Client: What is the target, and where does the antibody sit on it?

Consultant: It is a DUF1801 domain-containing protein, or possibly one domain of it. The site spans several strands and their neighboring loops, mixing aromatic, polar and charged side chains. Structures and outcomes here are all computed, not measured, with each effect resting on a prediction of the interface.

Client: These are the starting sequences, numbered sequentially along each chain.

Target: MPEPYRAMGERLHALIMGAALALQPALWYGMPAYRKDGAVVMFFRADEYMTFGLTEKANLALEEDAPHQLRPSSWFFNTLDEATEAALEAIVRRAAS

Antibody Fv, heavy (VH) and light (VL): VH: QVQLVQSGGGLVKPGGSLRLSCAASGFTFSDYFMSWIRQAPGKGLEWVSDIDPDGSTTEYADFVKGRLTISRDNVKNSMYLHMNSLRVEDTAVYYCARANYNVDVWGQGTLVTVSA VL: EIVMTQSPGTLSLSPGETATLSCRASQMVNPINLAWYQQRRGQAPRLLIYGASTRYTDTPDRFRGSGSGTDFILTISRLEPEDFAVYYCQYQSSDGMTFGQGTKLEIK

The two are predicted to dock like this:
Amino acid sequence: MPEPYRAMGERLHALIMGAALALQPALWYGMPAYRKDGAVVMFFRADEYMTFGLTEKANLALEEDAPHQLRPSSWFFNTLDEATEAALEAIVRRAAS
Amino acid sequence: QVQLVQSGGGLVKPGGSLRLSCAASGFTFSDYFMSWIRQAPGKGLEWVSDIDPDGSTTEYADFVKGRLTISRDNVKNSMYLHMNSLRVEDTAVYYCARANYNVDVWGQGTLVTVSA
Amino acid sequence: EIVMTQSPGTLSLSPGETATLSCRASQMVNPINLAWYQQRRGQAPRLLIYGASTRYTDTPDRFRGSGSGTDFILTISRLEPEDFAVYYCQYQSSDGMTFGQGTKLEIK
């Protein structure tokens, strides 16, 4: 993963592991990925931008007991500023629960 | 030039064994996630197995049932599929493939025919 | 487990026409993991589209991917003779790769 995305990826990895201690890091087609109970639930990849994404195995409820059919997809960003980190941390906690 | 060159196929009887080989060139092989994907004659593509860059983690499709084993030798820039207890339904062209987020390079394919 | 279902099985068209190929997932999926591959007769597959809509390197701009949720479309405008091939959609599931059964695009 080339710069600036290598440093950003290391920060994103630390954020994910800090937010969801039960996840097990893995490589998934060369993408940093995170398993819960053996299943990949989230991942990120660097193309022309950073993409953070959830798989079909992630917990997609954004609110407790939500009865809705929404499925989060992916988020794209070029920099990992404090506001972006906070938003991603919240997503990680929900997706890993 | 990025290239995957395959060898090792052939005709075997049910219950037999083969080893398929895939030689990489034109890229740093040890940096890449690799896959085997197969295609029965006249049929579609079917994922078989994955191996991570250092060989420490492997994944298999459910139909493998311990009969096929993926491995790699990063000194020789080569990947292998060790095939045992072969069945007629394993008859297919087997492709080695490189993944860089998506499968982006394919070998030429190796035919394995399992026939009584 | 996620199943990808392609339609039609065979599509017969003439050069210059526009092809529309459909891929349906058995449940809602993340489009970033959806790809399209082309396989010409006697050749290995090659990557055309990833992330549902992003053309891979050297993919002509007449190839366009679209869709989200469960329904994905590959559109090929102004068909060239070399475009008559089999097309596979593919999804990177948490359980491994899964391919659709393919759509054969043949010359009328």

In what direction would heavy D50R and Y101R with light Y50L move binding?

Consultant: Sharply downward, by prediction. In the starting design, heavy D50 and the heavy Y101 backbone hydrogen-bond to target Y29, while heavy Y101 and light Y50 rest against target R45. An arginine near R45 could be repelled, but the candidate has no reliable pose to confirm that.

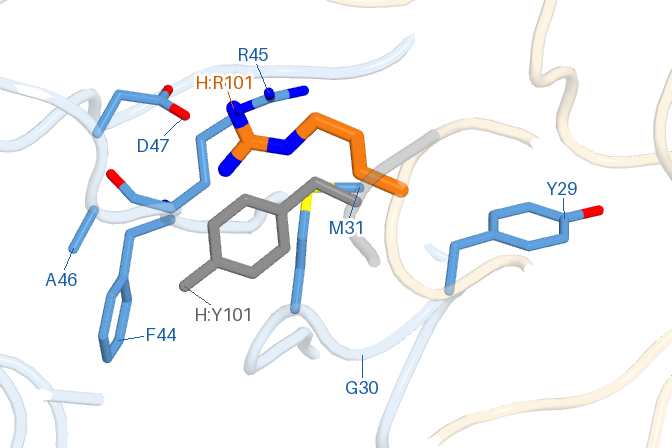
Heavy Y101R is laid onto the starting pose near target Y29, M31 and R45, with the old side chain gray, the new orange and the target blue. Dashes in these pictures mark polar contacts in a single prediction; some don't hold up in repeat predictions, and the text doesn't count them.

Client: With heavy P53Y and light D95H and G96R, does it hold on any differently?

Consultant: Yes, its predicted hold weakens. Heavy Y53 still meets target L27, and light R96 only grazes Y29. Light H95 trades a salt bridge with target K57 for packing on A39, plausibly a poor exchange.

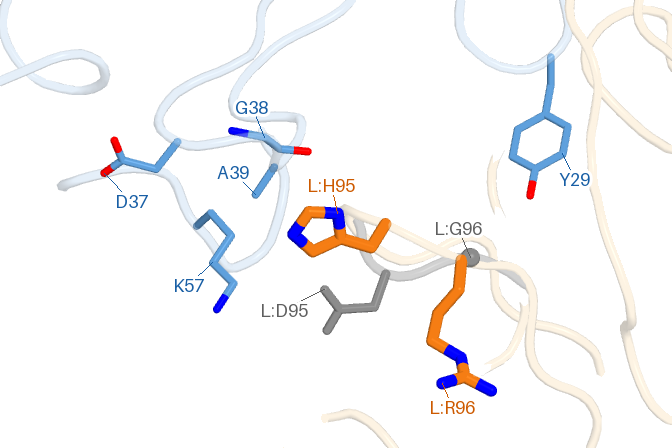
Light D95H and G96R are shown with target Y29, A39 and K57.

Client: What is the expected affinity change for heavy Y101W with light Q92R and S94R?

Consultant: A large predicted decrease, with no dependable pose. Light Q92 lies against target W28 and Y29, and light S94 hydrogen-bonds to V40 and E56. Larger side chains may crowd these spots.

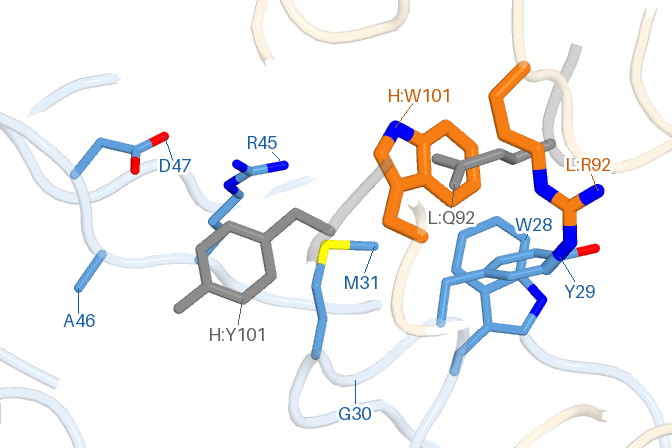
Heavy Y101W and light Q92R are shown with target W28, Y29 and R45.

Client: If we make light N30D, I32V and N33I, do we lose affinity?

Consultant: Yes, predicted affinity falls steeply. In this CDR-L1 stretch, N30 hydrogen-bonds to target L54, S73 and S74, while I32 and N33 flank target F43. The new placement is too uncertain to single out a cause.

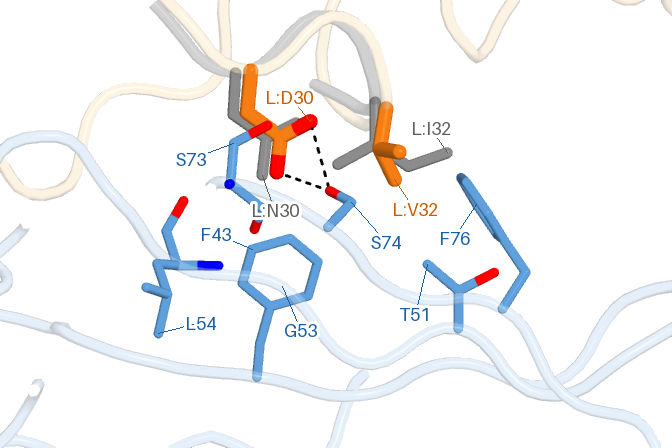
Light I32V and N30D are shown with target F43, T51, S73 and S74.

Client: If heavy D50S and Y101F and light Y50K were the only differences, would binding stay the same?

Consultant: No, it is expected to drop greatly. Heavy 50 loses its carboxylate beside target Y29, and light 50 brings a positive charge toward target R45. Either might hurt, though the pose is unresolved.

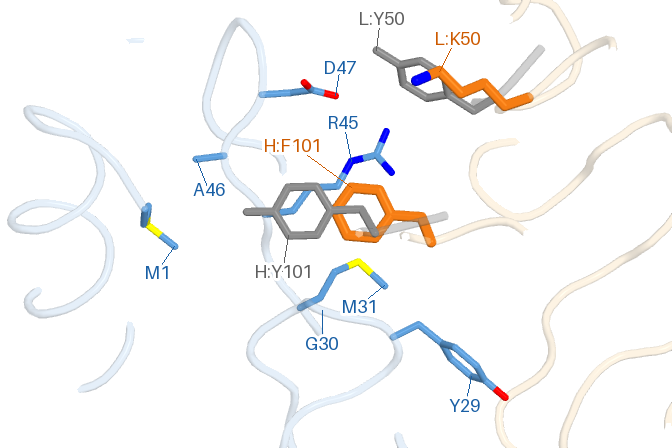
Heavy Y101F and light Y50K are shown with target Y29, M31 and R45.

Client: Which way would heavy F33Y with light N33L and Q92F move binding?

Consultant: Upward, in the prediction, making this the current lead. Heavy 33 in CDR-H1 and light 92 in CDR-L3 still pack on target W28 and Y29, and light 33 on W28 and F43. Replacing two polar amides with hydrophobic groups probably suits this aromatic patch, though no mutation is isolated. At target R45, a hydrogen bond from the heavy Y101 backbone replaces one from heavy N102.

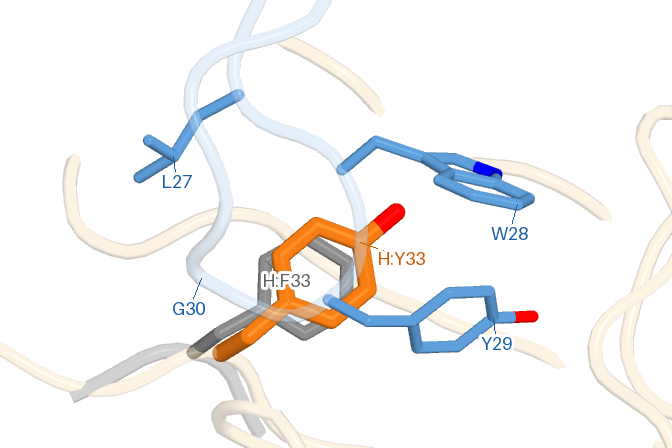
Heavy F33Y is shown with target L27, W28 and Y29.

Client: Does heavy N102D with light I32R and S93N change the hold?

Consultant: Yes, the modelled hold is much weaker, despite new salt bridges from heavy D102 to target R45 and light R32 to target D47. R32 leaves target F43 and sits near the like charge of R45. Light 93 loses its hydrogen bond to target E56, and light D95 its bridge to K57. Those costs seem to dominate.

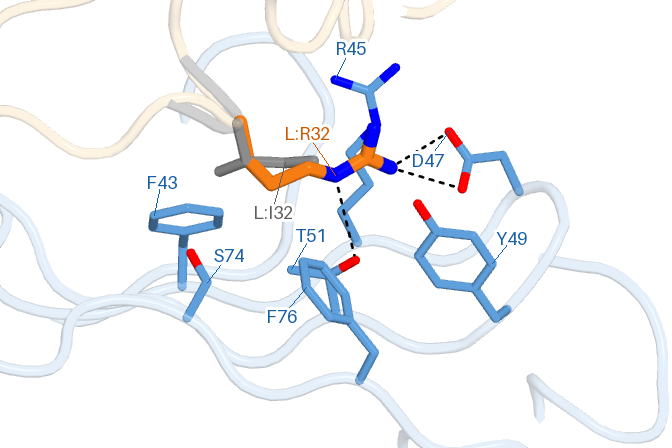
Light I32R is shown with target F43, R45, D47 and T51.

Client: What should we expect from heavy E59I with light N30M and I32T?

Consultant: A decrease in predicted affinity. Heavy 59 in CDR-H2 loses its salt bridge to target R35, light M30 swaps hydrogen bonds for packing around L54 and S73, and light T32 shifts from F43 and T51 to S74 and F76. The new packing apparently cannot compensate.

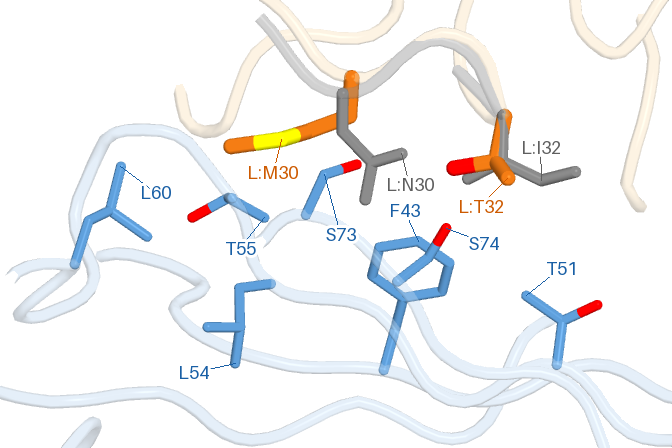
Light N30M and I32T are shown with target F43, T51, L54 and S73.

Client: Do heavy D50M, E59Y and N100V cost affinity?

Consultant: Yes, a great deal, as computed. Heavy M50 still touches target Y29 but gives up the hydrogen bond, and heavy Y59 reduces the R35 salt bridge to a hydrogen bond. Heavy 100 stays marginal, so the lost acids are the likelier cause.

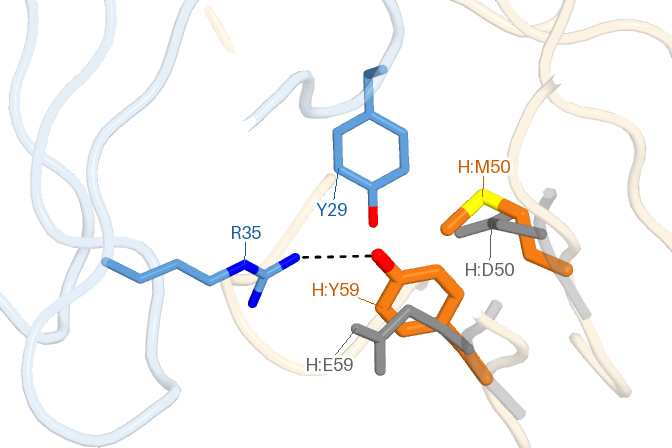
Heavy D50M and E59Y are shown with target Y29 and R35.

Client: Would binding be unchanged with heavy Y101S and light V29I and N30D?

Consultant: No, it is predicted to increase, and this becomes the current lead, retaining the earlier three mutations. Heavy S101 in CDR-H3 keeps the backbone hydrogen bonds to target Y29 and R45, so the ring appears dispensable. Light D30 concentrates its hydrogen bonds on target S74, light I29 brushes P72, and light S68 gains a bond to R71. N30D also appears in an earlier, weaker candidate, so its partners seem to matter.

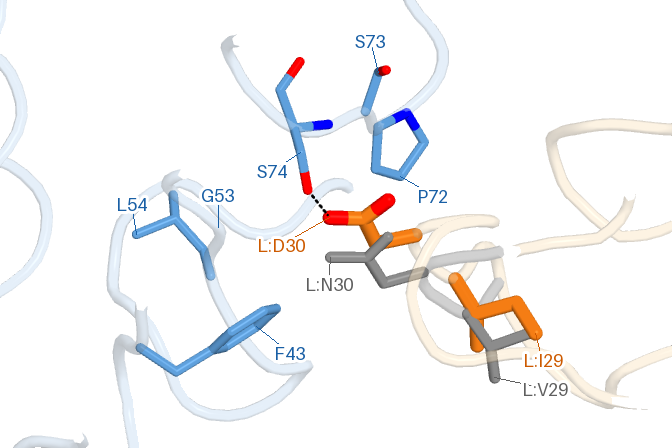
Light N30D and V29I are shown with target P72, S73 and S74.

Client: Where do light F92Y, S93N and G96F take binding?

Consultant: Far downward in the model, and no trustworthy pose emerges. They add a hydroxyl by target W28 and Y29, replace a serine bonded to E56, and put a ring where glycine skirts Y29. Crowding is one possibility.

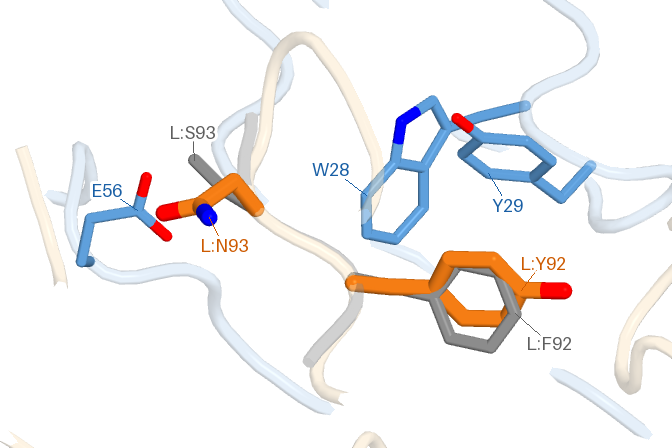
Light F92Y and S93N are shown with target W28, Y29 and E56.

Client: Is the grip any different with light D30N, F92Q and D95E?

Consultant: Yes, it is predicted to loosen greatly. Light E95 keeps the bridge to target K57, and light Q92 even adds a hydrogen bond to Y29. But the ring at 92 is gone, as are light-chain contacts with target R71 and P72, which may matter more.

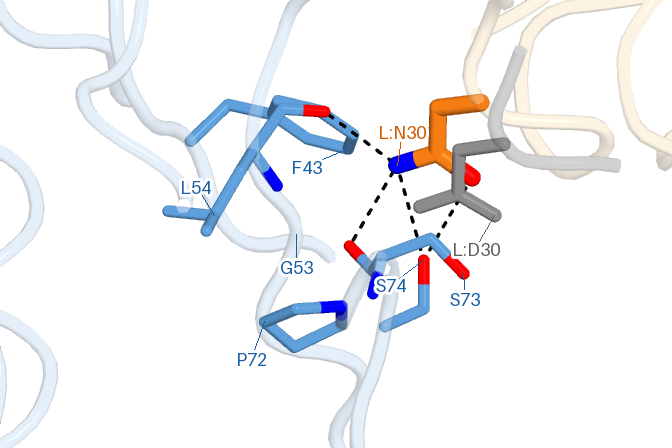
Light D30N is shown with target L54, S73 and S74.

Client: What affinity change comes with heavy D50S and light I29F and F92L?

Consultant: A large computed decrease. Heavy S50 still hydrogen-bonds to target Y29, and light L92 still packs on W28 and Y29. Light F29 drifts off target P72, and CDR-L1 loses some contact with S74. The contacts only partly explain so big a drop.

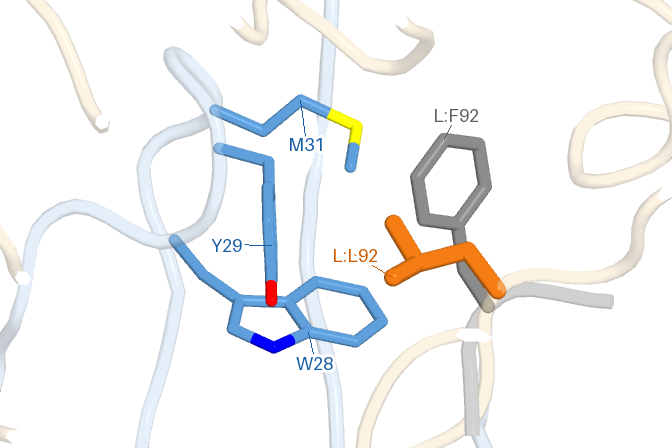
Light F92L is shown with target W28, Y29 and M31.

Client: Do we lose affinity with heavy N100G and light D30N and S94E?

Consultant: Yes, heavily, by prediction. Heavy N100 hardly meets the target, whereas light S94 bonds to the backbone of target V40, and light D30 to S74. Glutamate at 94 might repel nearby target E56, but the pose is too uncertain to tell.

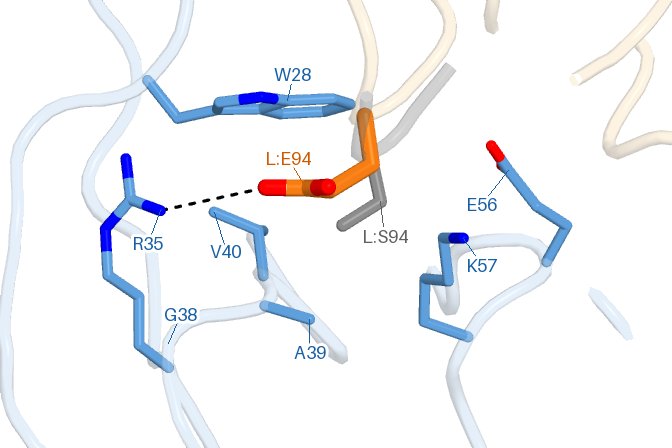
Light S94E is shown with target V40, E56 and K57.

Client: Would heavy D50V and N100P with light Y50K leave binding as it is?

Consultant: No, it is expected to fall sharply, with no settled pose. Valine's side chain cannot hydrogen-bond to target Y29, proline may distort CDR-H3, and lysine again approaches target R45.

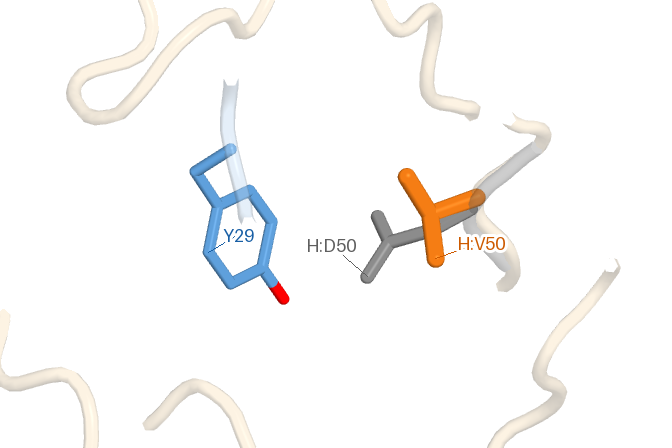
Heavy D50V is laid onto the current lead's pose beside target Y29.

Client: In what direction do heavy T57S and light Q27K and D30N move binding?

Consultant: Downward, according to the model. Heavy 57 makes no lasting contact either way, and light 27 loses only faint ones with target E56 and E64. Light N30 returns to its starting hydrogen bonds, and light S68 lets go of target R71. That suggests aspartate is preferred at 30, without isolating it.

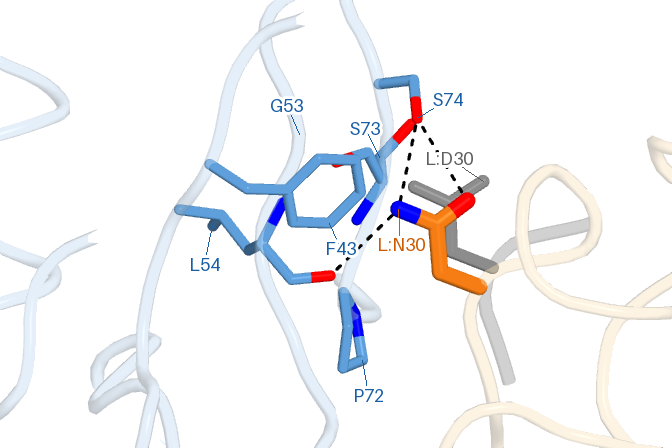
Light D30N is shown with target L54, P72, S73 and S74.

Client: With heavy Y33F and S101Y and light F92P, does it hold on differently?

Consultant: Yes, the predicted hold is far weaker, and the pose is in doubt. Both heavy mutations restore starting residues near target Y29. Proline at light 92 removes the ring against W28 and Y29 and may bend CDR-L3, making it a plausible cause.

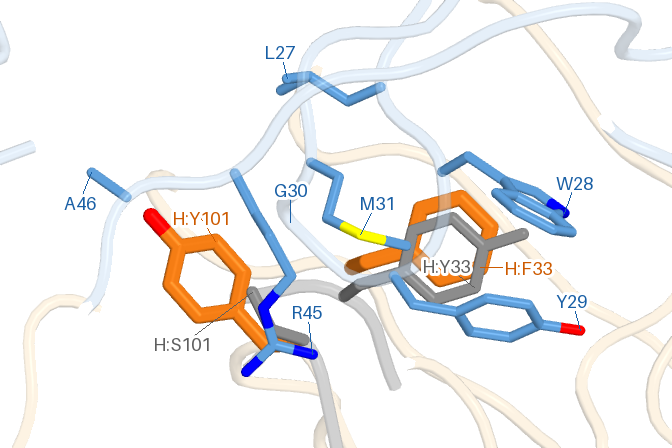
Heavy S101Y and Y33F are shown with target W28, Y29 and R45.

Client: Which design is best overall?

Consultant: The one carrying heavy F33Y and Y101S with light V29I, N30D, N33L and Q92F. It is predicted to bind far better than the start, with a confidently modelled interface.

Its sequences: VH: QVQLVQSGGGLVKPGGSLRLSCAASGFTFSDYYMSWIRQAPGKGLEWVSDIDPDGSTTEYADFVKGRLTISRDNVKNSMYLHMNSLRVEDTAVYYCARANSNVDVWGQGTLVTVSA VL: EIVMTQSPGTLSLSPGETATLSCRASQMIDPILLAWYQQRRGQAPRLLIYGASTRYTDTPDRFRGSGSGTDFILTISRLEPEDFAVYYCQYFSSDGMTFGQGTKLEIK

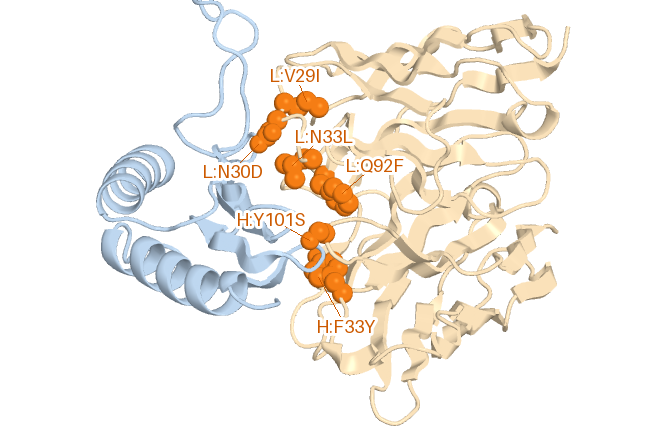
The whole complex is shown with the target pale blue, the binder pale orange and the mutated side chains as orange spheres.

Client: So what does this target want from a binder?

Consultant: The predictions favor aromatic and hydrophobic cover for target W28, Y29 and F43, supplied by heavy Y33 and light I32, L33 and F92. A small serine suffices at heavy 101, where the backbone makes the hydrogen bonds.

Around that core, they favor acids: heavy D50 for target Y29, heavy E59 for R35, light D30 for S74 and light D95 for K57. Small polar serines at light 93 and 94 suit target E56 and V40.

They disfavor positive charge near target R45, extra bulk at light 93 to 96, and trading those acids for hydrophobic groups. New salt bridges alone do not ensure a predicted gain. Since every candidate changes three residues, each single-position preference remains an inference.